Biochemist: A tryptophan sits on a strand at this site, with helices and an acidic loop nearby. The target is an SMI1/KNR4 family protein from Pirellulaceae, and the binder is a nanobody, numbered sequentially.

Target: MTLRDDEILEVFRELPGHRGSSAAELDATEKLLGIKFPVQYREFMELDSNRLCIAEIAAPLSHLAKLHVCATELLERDGFEFRLQADDVVFAWDEIYAFLFFKADGSNDPATWMFNYNDSESDGKPVVISESLTGYFTDRLRQYLNLSWH

Starting nanobody: QVQLVESGGGSVQAGGSLRLSCAASGRTDSIKLTAWFRQAPGKERENVAVISLRTGRTYYAESVKGRFTISRDNAKNTVYLQMNSLKPEDTAVYYCAALEFPFPIFYSDDFVDYWGQGTQVTVSS

In silico complex, binder last:
Amino acid sequence: MTLRDDEILEVFRELPGHRGSSAAELDATEKLLGIKFPVQYREFMELDSNRLCIAEIAAPLSHLAKLHVCATELLERDGFEFRLQADDVVFAWDEIYAFLFFKADGSNDPATWMFNYNDSESDGKPVVISESLTGYFTDRLRQYLNLSWH
Amino acid sequence: QVQLVESGGGSVQAGGSLRLSCAASGRTDSIKLTAWFRQAPGKERENVAVISLRTGRTYYAESVKGRFTISRDNAKNTVYLQMNSLKPEDTAVYYCAALEFPFPIFYSDDFVDYWGQGTQVTVSS
Repeated sequence: MTLRDDEILEVFRELPGHRGSSAAELDATEKLLGIKFPVQYREFMELDSNRLCIAEIAAPLSHLAKLHVCATELLERDGFEFRLQADDVVFAWDEIYAFLFFKADGSNDPATWMFNYNDSESDGKPVVISESLTGYFTDRLRQYLNLSWH
Repeated sequence: QVQLVESGGGSVQAGGSLRLSCAASGRTDSIKLTAWFRQAPGKERENVAVISLRTGRTYYAESVKGRFTISRDNAKNTVYLQMNSLKPEDTAVYYCAALEFPFPIFYSDDFVDYWGQGTQVTVSS
């Protein structure tokens, strides 16, 4: 039986031992990157950025600037036409074949994009994998919680 | 704390083969990726191959693609690098590296959490 989205978030919020990012850490990262984080990104990271990192759902705040640089260099070195913009936040890496990003464009809950650079599967363009950050986090948390349930 | 120990290095004639091993010990359940890097004299250290310990997906530097194979034995906490058709330009110290998050290490070794001490590979013409 698959839990609904609000059930997943409720179960996640009830877990013990949350270790989230502070508002000060998020503010400092916004200043470093020259962007404003979406409200939903801040809320998930404040709740439990540590567990999100362990579950491979979101990278630590301290790595975001470097992830953007690495993704930019990958796109250039490997000859892809797509280019990241300064307001794109590379916030996760899906193993060794894709990076994930959202645009810090003032939306509270922007879409989540994936760029797959695996030679056999890439057409050189990013794709939307969720219409919202909330949807992305909920879907990945569902997978994480289902493993823990069993 | 994770410790990585490489073995299997040595000298070989061009066209020959070697198999490197990287044995991990300590708190190995946190490791997501294992990789091989190499550093030739006077050159920057470069990624050679990567393997995801959870999925088995691999990545290879273009210079070794088709000649080198990275593989794993999770029961032994060991990752291997099979090096075939060796060339003099493969001469280097080879390092095992481990990461606790699947970062893009083929552009930067700054994400590496643990390094081995390295093993010398020498390929003579």

Structural biologist: That tryptophan is the target's W93. Every structure and outcome here comes from prediction, with nothing measured in a lab.

Biochemist: The first candidate swaps the binder's S to V at position 52, F to V at 101 and F to Y at 106. What do the old residues touch?

Structural biologist: In CDR2, S52 grazes the target's E95. In CDR3, F101 rests on the target's C53, E56 and A59, and F106 on L74 and Y117. The set is computed to be unfavorable. No reliable pose emerges, so the cause is unclear.

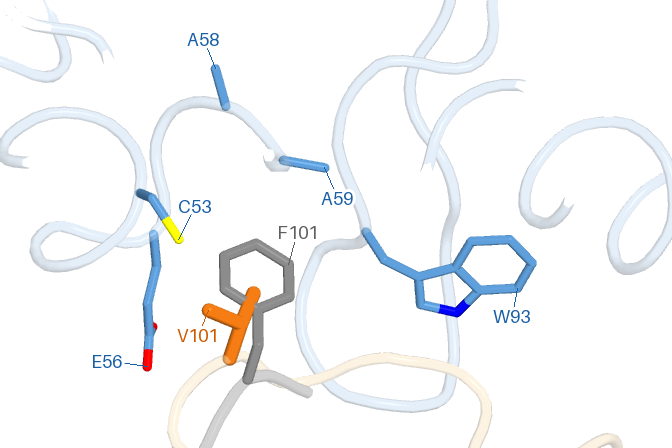
F to V at position 101 near the target's C53, E56 and A59, with the old side chain gray, the new orange and the target's residues blue. These views use one predicted model apiece and draw its polar contacts as dashes; the text follows the consensus of the predictions, so the two can differ.

Biochemist: What about F to Y at position 101, P to N at 102 and F to S at 103?

Structural biologist: P102 lies against the target's E56 and E95, and F103 against H63 and L67. These swaps are computed to be strongly favorable and give the new working design. Y101 meets the target's C53, P60 and H63. N102 hydrogen-bonds to E56 and the W93 backbone, which proline's side chain cannot do, while S103 makes little contact. Those bonds may help, though no swap is isolated.

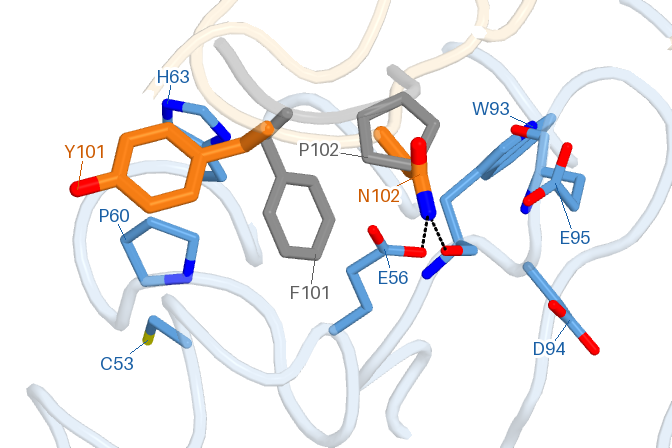
F to Y at position 101 and P to N at 102, with the target's C53, E56, H63 and W93.

Biochemist: And Y to I at position 101, S to L at 103 and F to Y at 106?

Structural biologist: Y101 and S103 sit as described, and F106 now covers the target's L74 and I96. This is computed to be very unfavorable. L103 reaches the target's H63, but Y106 keeps only I96 and I101 has no stable partner. Isoleucine may lack the ring's reach.

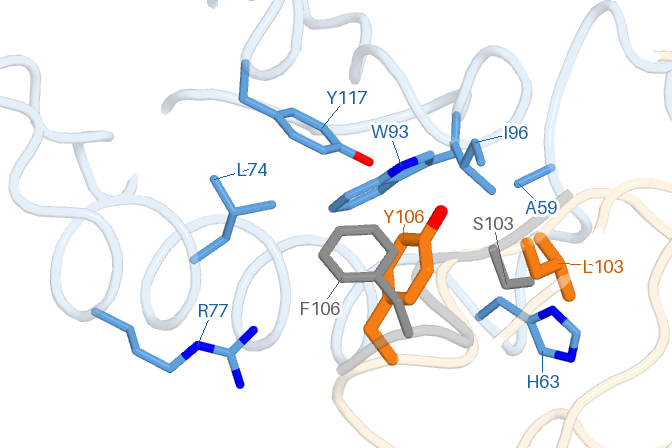
F to Y at position 106 and S to L at 103, with the target's H63, L74 and I96.

Biochemist: Suppose we take T to F at position 55 and S to F at 103.

Structural biologist: T55 hydrogen-bonds to the target's E95, and S103 skims H63, W93 and E95. The pair is computed to be highly unfavorable. F103 finds the target's K66 and L67, but F55 cannot hydrogen-bond, and the binder's R54 loses its salt bridge to E95. Added packing may not repay lost polar bonds.

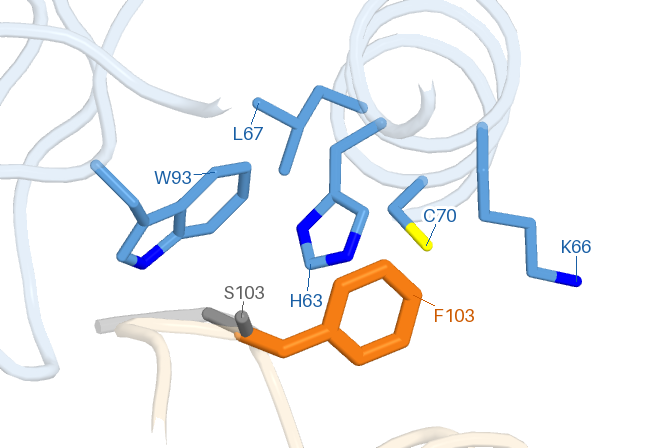
S to F at position 103, with the target's H63, K66 and L67.

Biochemist: How about S to K at position 52, N to Q at 102 and P to A at 104?

Structural biologist: S52 now hydrogen-bonds to the target's E95, N102 bonds to E56 and W93, and P104 nestles against L67, C70 and W93. The result is computed to be sharply unfavorable. K52 forms salt bridges to E56 and E95, but the binder's R54 loses its own, suggesting competition. The longer Q102 drops the E56 hydrogen bond, and A104 leaves L67.

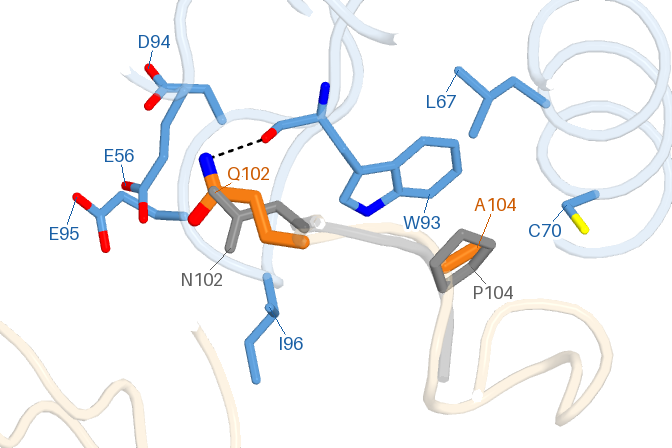
N to Q at position 102 and P to A at 104, with the target's E56, L67, C70 and W93.

Biochemist: Take N to K at position 102, Y to G at 107 and F to T at 111.

Structural biologist: N102 makes those same bonds. Along the target's helices, Y107 covers C70, E73, L74 and R77, hydrogen-bonding to E73, and F111 covers H63, K66, L67 and C70. Computed to be heavily unfavorable, this candidate has no dependable pose. Removing both rings plausibly strips away too much packing.

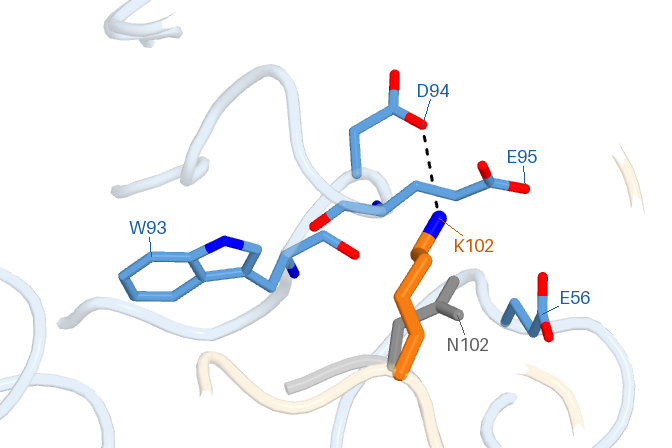
N to K at position 102, with the target's E56, W93 and E95.

Biochemist: What of S to G at position 103, Y to K at 107 and D to S at 110?

Structural biologist: S103 hardly touches the target, Y107 lies along its helix, and D110 leans on its K66. The combination is computed to be unfavorable. G103 and S110 gain backbone hydrogen bonds to the target's E95 and K66, respectively. K107 pairs with D78 but gives up C70 and E73 and approaches the positive R77, which may repel it.

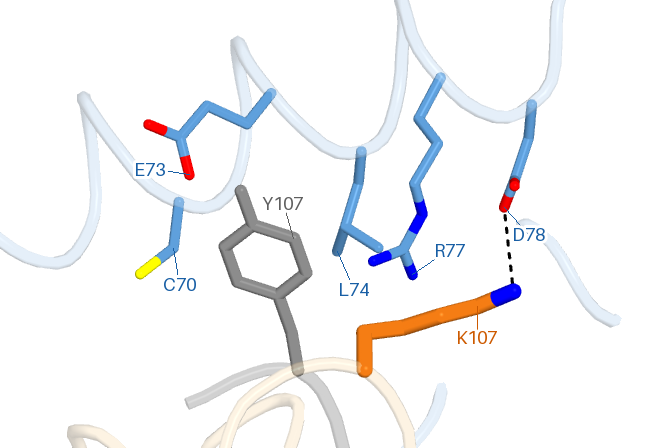
Y to K at position 107, with the target's E73, R77 and D78.

Biochemist: And Y to L at position 101 with S to K at 103?

Structural biologist: Y101 rests on the target's C53, P60 and H63, and S103 brushes H63. These are computed to be markedly unfavorable. Neither new residue holds a contact, and the binder shifts. Like isoleucine, leucine seems a poor substitute for the ring, though lysine may share the blame.

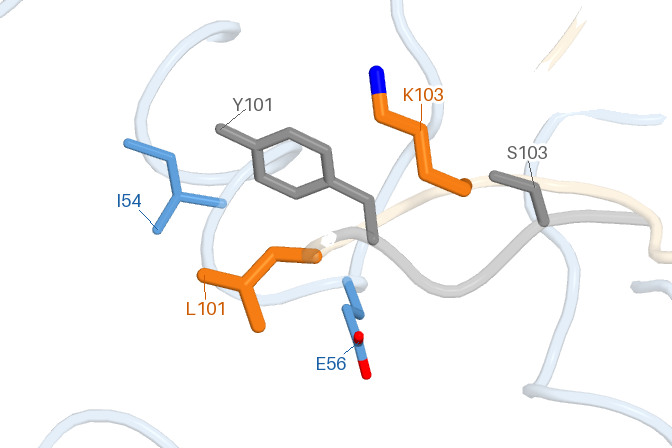
Y to L at position 101 and S to K at 103, with the old binder overlaid on the new pose near the target's I54 and E56.

Biochemist: Consider V to Y at position 50, N to Y at 102 and F to W at 106.

Structural biologist: V50 touches the target's I96, N102 sits among E56, W93 and E95, and F106 spans L74 and I96. The trio is computed to be very unfavorable. Every side chain grows, so crowding is possible, but there is no trustworthy pose to check.

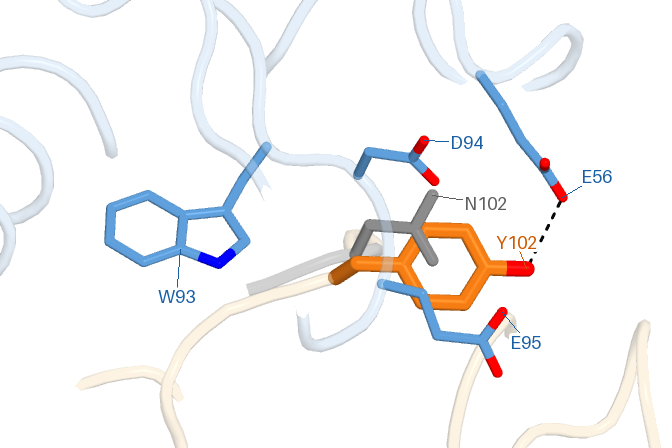
N to Y at position 102, with the target's E56, W93 and E95.

Biochemist: What happens with L to F at position 33, T to L at 55 and R to A at 57?

Structural biologist: L33, in CDR1, grazes the target's I96, T55 bonds to E95, and R57 skims both. This is computed to be strongly unfavorable. F33 settles against E95 and I96, but A57 loses touch and L55, like phenylalanine earlier, forfeits the hydrogen bond. The acidic loop probably prefers polar partners.

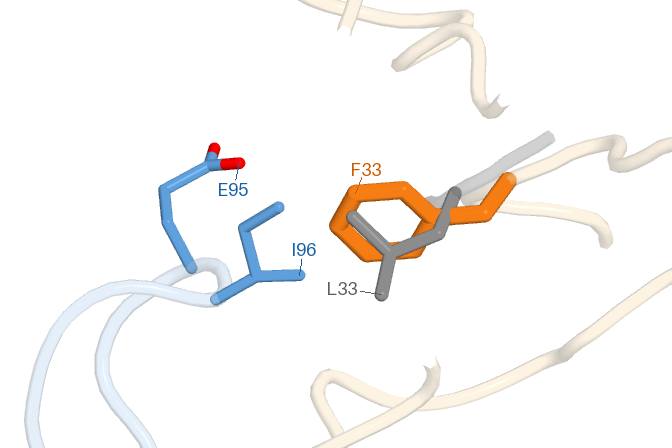
L to F at position 33, with the target's E95 and I96.

Biochemist: How do P to I at position 104, Y to W at 107 and F to W at 111 fare?

Structural biologist: All the old residues touch the target's C70, with P104 also on W93, Y107 on E73 and F111 on L67. The swaps are computed to be highly unfavorable. The pose moves: I104 keeps only W93, W107 loses E73 and R77, and W111 retains just H63 and K66. The extra bulk may not fit.

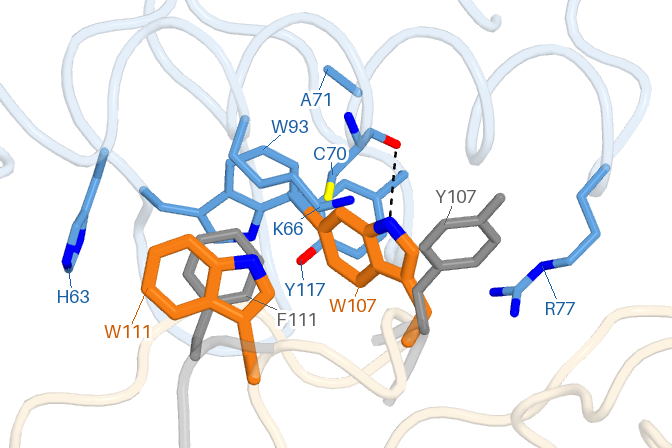
Y to W at position 107 and F to W at 111, with the target's H63, K66, C70 and W93.

Biochemist: And V to A at position 50 with F to G at 111?

Structural biologist: V50 meets the target's I96, and F111 spreads from H63 to C70. This pair is computed to be severely unfavorable. A50 loses contact, G111 only brushes K66, and the binder repositions, probably for lack of nonpolar support.

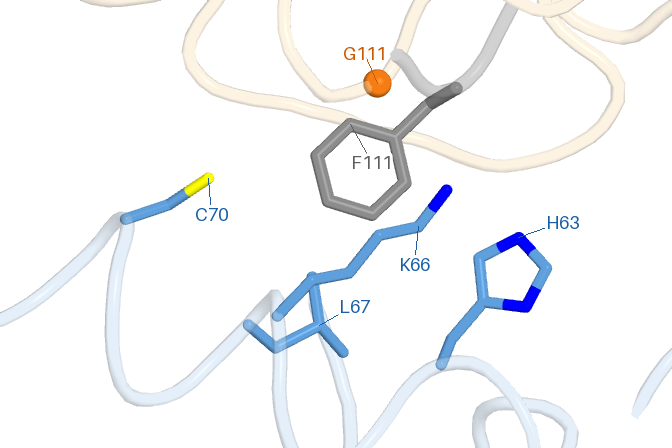
F to G at position 111, with the target's H63, K66, L67 and C70.

Biochemist: What about L to N at position 33, R to E at 57 and D to P at 110?

Structural biologist: L33 and R57 lightly touch the target's loop around I96, and D110 lies on its K66. The outcome is computed to be very unfavorable. N33 and P110 make scant contact. E57 reaches the target's I96 and Y97 but sits near E95, where like charges probably repel.

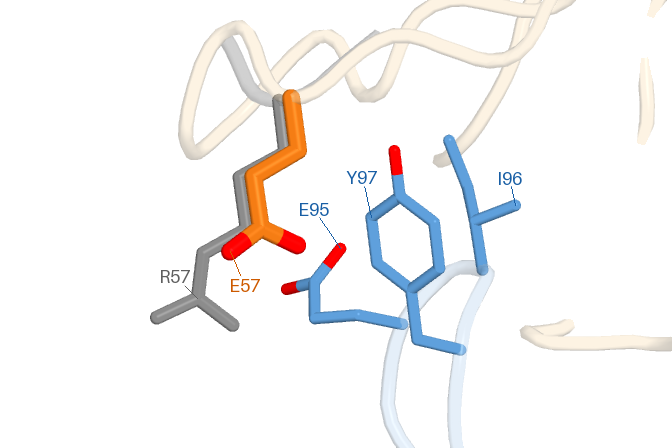
R to E at position 57, with the target's E95, I96 and Y97.

Biochemist: Take E to L at position 100, S to D at 108 and F to L at 111.

Structural biologist: E100 has no stable partner, S108 grazes the target's C70, and F111 covers H63, K66, L67 and C70. The set is computed to be favorable and becomes the working design. D108 lies against C70 and forms a salt bridge with K66, L111 keeps H63 and K66, and L100 remains out of contact. The charge pair may explain the gain, and the ring at 111 appears dispensable in this combination.

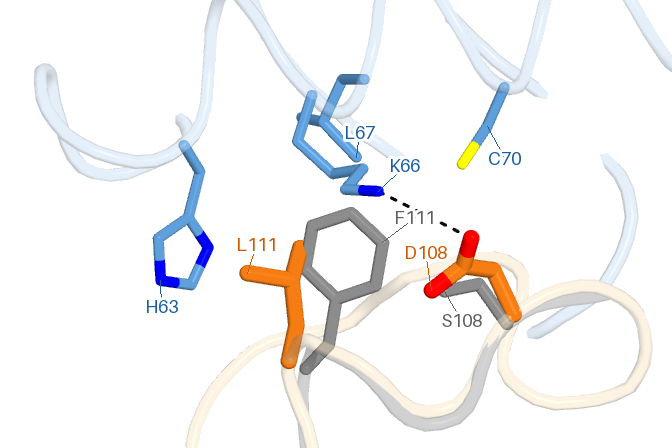
F to L at position 111 and S to D at 108, with the target's H63, K66 and C70.

Biochemist: And L to R at position 53 with I to V at 105?

Structural biologist: Neither old residue, in CDR2 and CDR3 respectively, holds a contact with the target. The swaps are computed to be favorable and are carried forward. The new residues have no stable partners either, so contacts don't explain the gain.

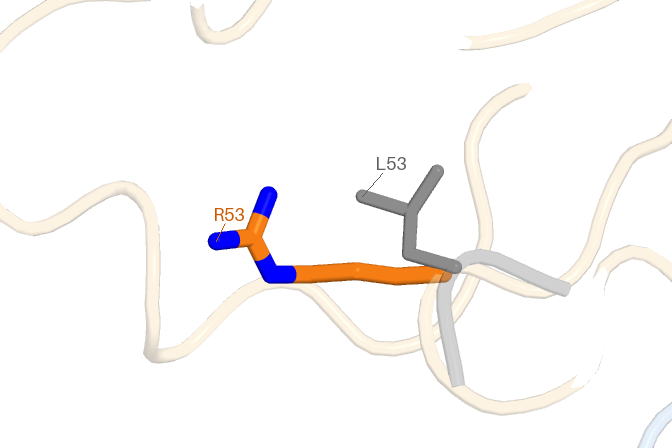
L to R at position 53, with no target residue close enough to draw.

Biochemist: Which design is best overall?

Structural biologist: That one, with a confidently predicted interface that is computed to be far more favorable than the starting one.

Final nanobody: QVQLVESGGGSVQAGGSLRLSCAASGRTDSIKLTAWFRQAPGKERENVAVISRRTGRTYYAESVKGRFTISRDNAKNTVYLQMNSLKPEDTAVYYCAALLYNSPVFYDDDLVDYWGQGTQVTVSS

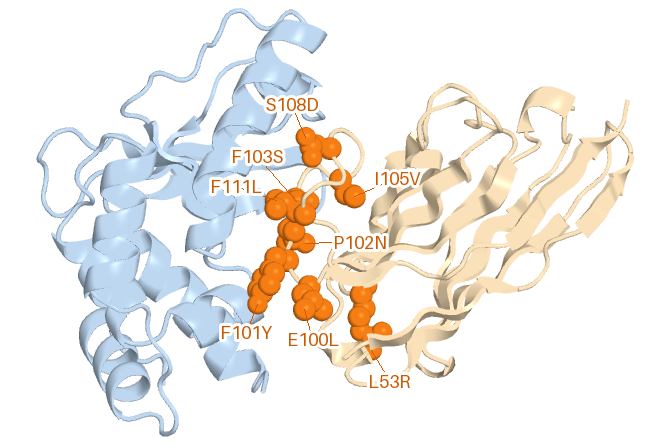
The final complex, with the target pale blue, the binder pale orange and side chains that differ from the start as orange spheres.

Biochemist: So what does this target want?

Structural biologist: The predictions favor polar and basic side chains around the target's E56 and E95, supplied by the binder's S52, R54, T55, R57 and N102, the last also bonding to the W93 backbone. They favor tyrosine at 101 against the target's C53, P60 and H63, a small serine at 103, and proline at 104 against W93. The binder's V50 and F106 give nonpolar cover to the target's I96, while its Y107 lies along the helix and bonds to E73. The target's K66 suits acidic partners at 108 and 110, with a medium-sized hydrophobic residue at 111.

The predictions argue against aliphatic residues at 101, longer ones at 102, nonpolar ones at 55, an acid at 57, a positive charge at 107, and glycine or tryptophan at 107 or 111. Because the swaps come in groups, each single-position preference remains an inference.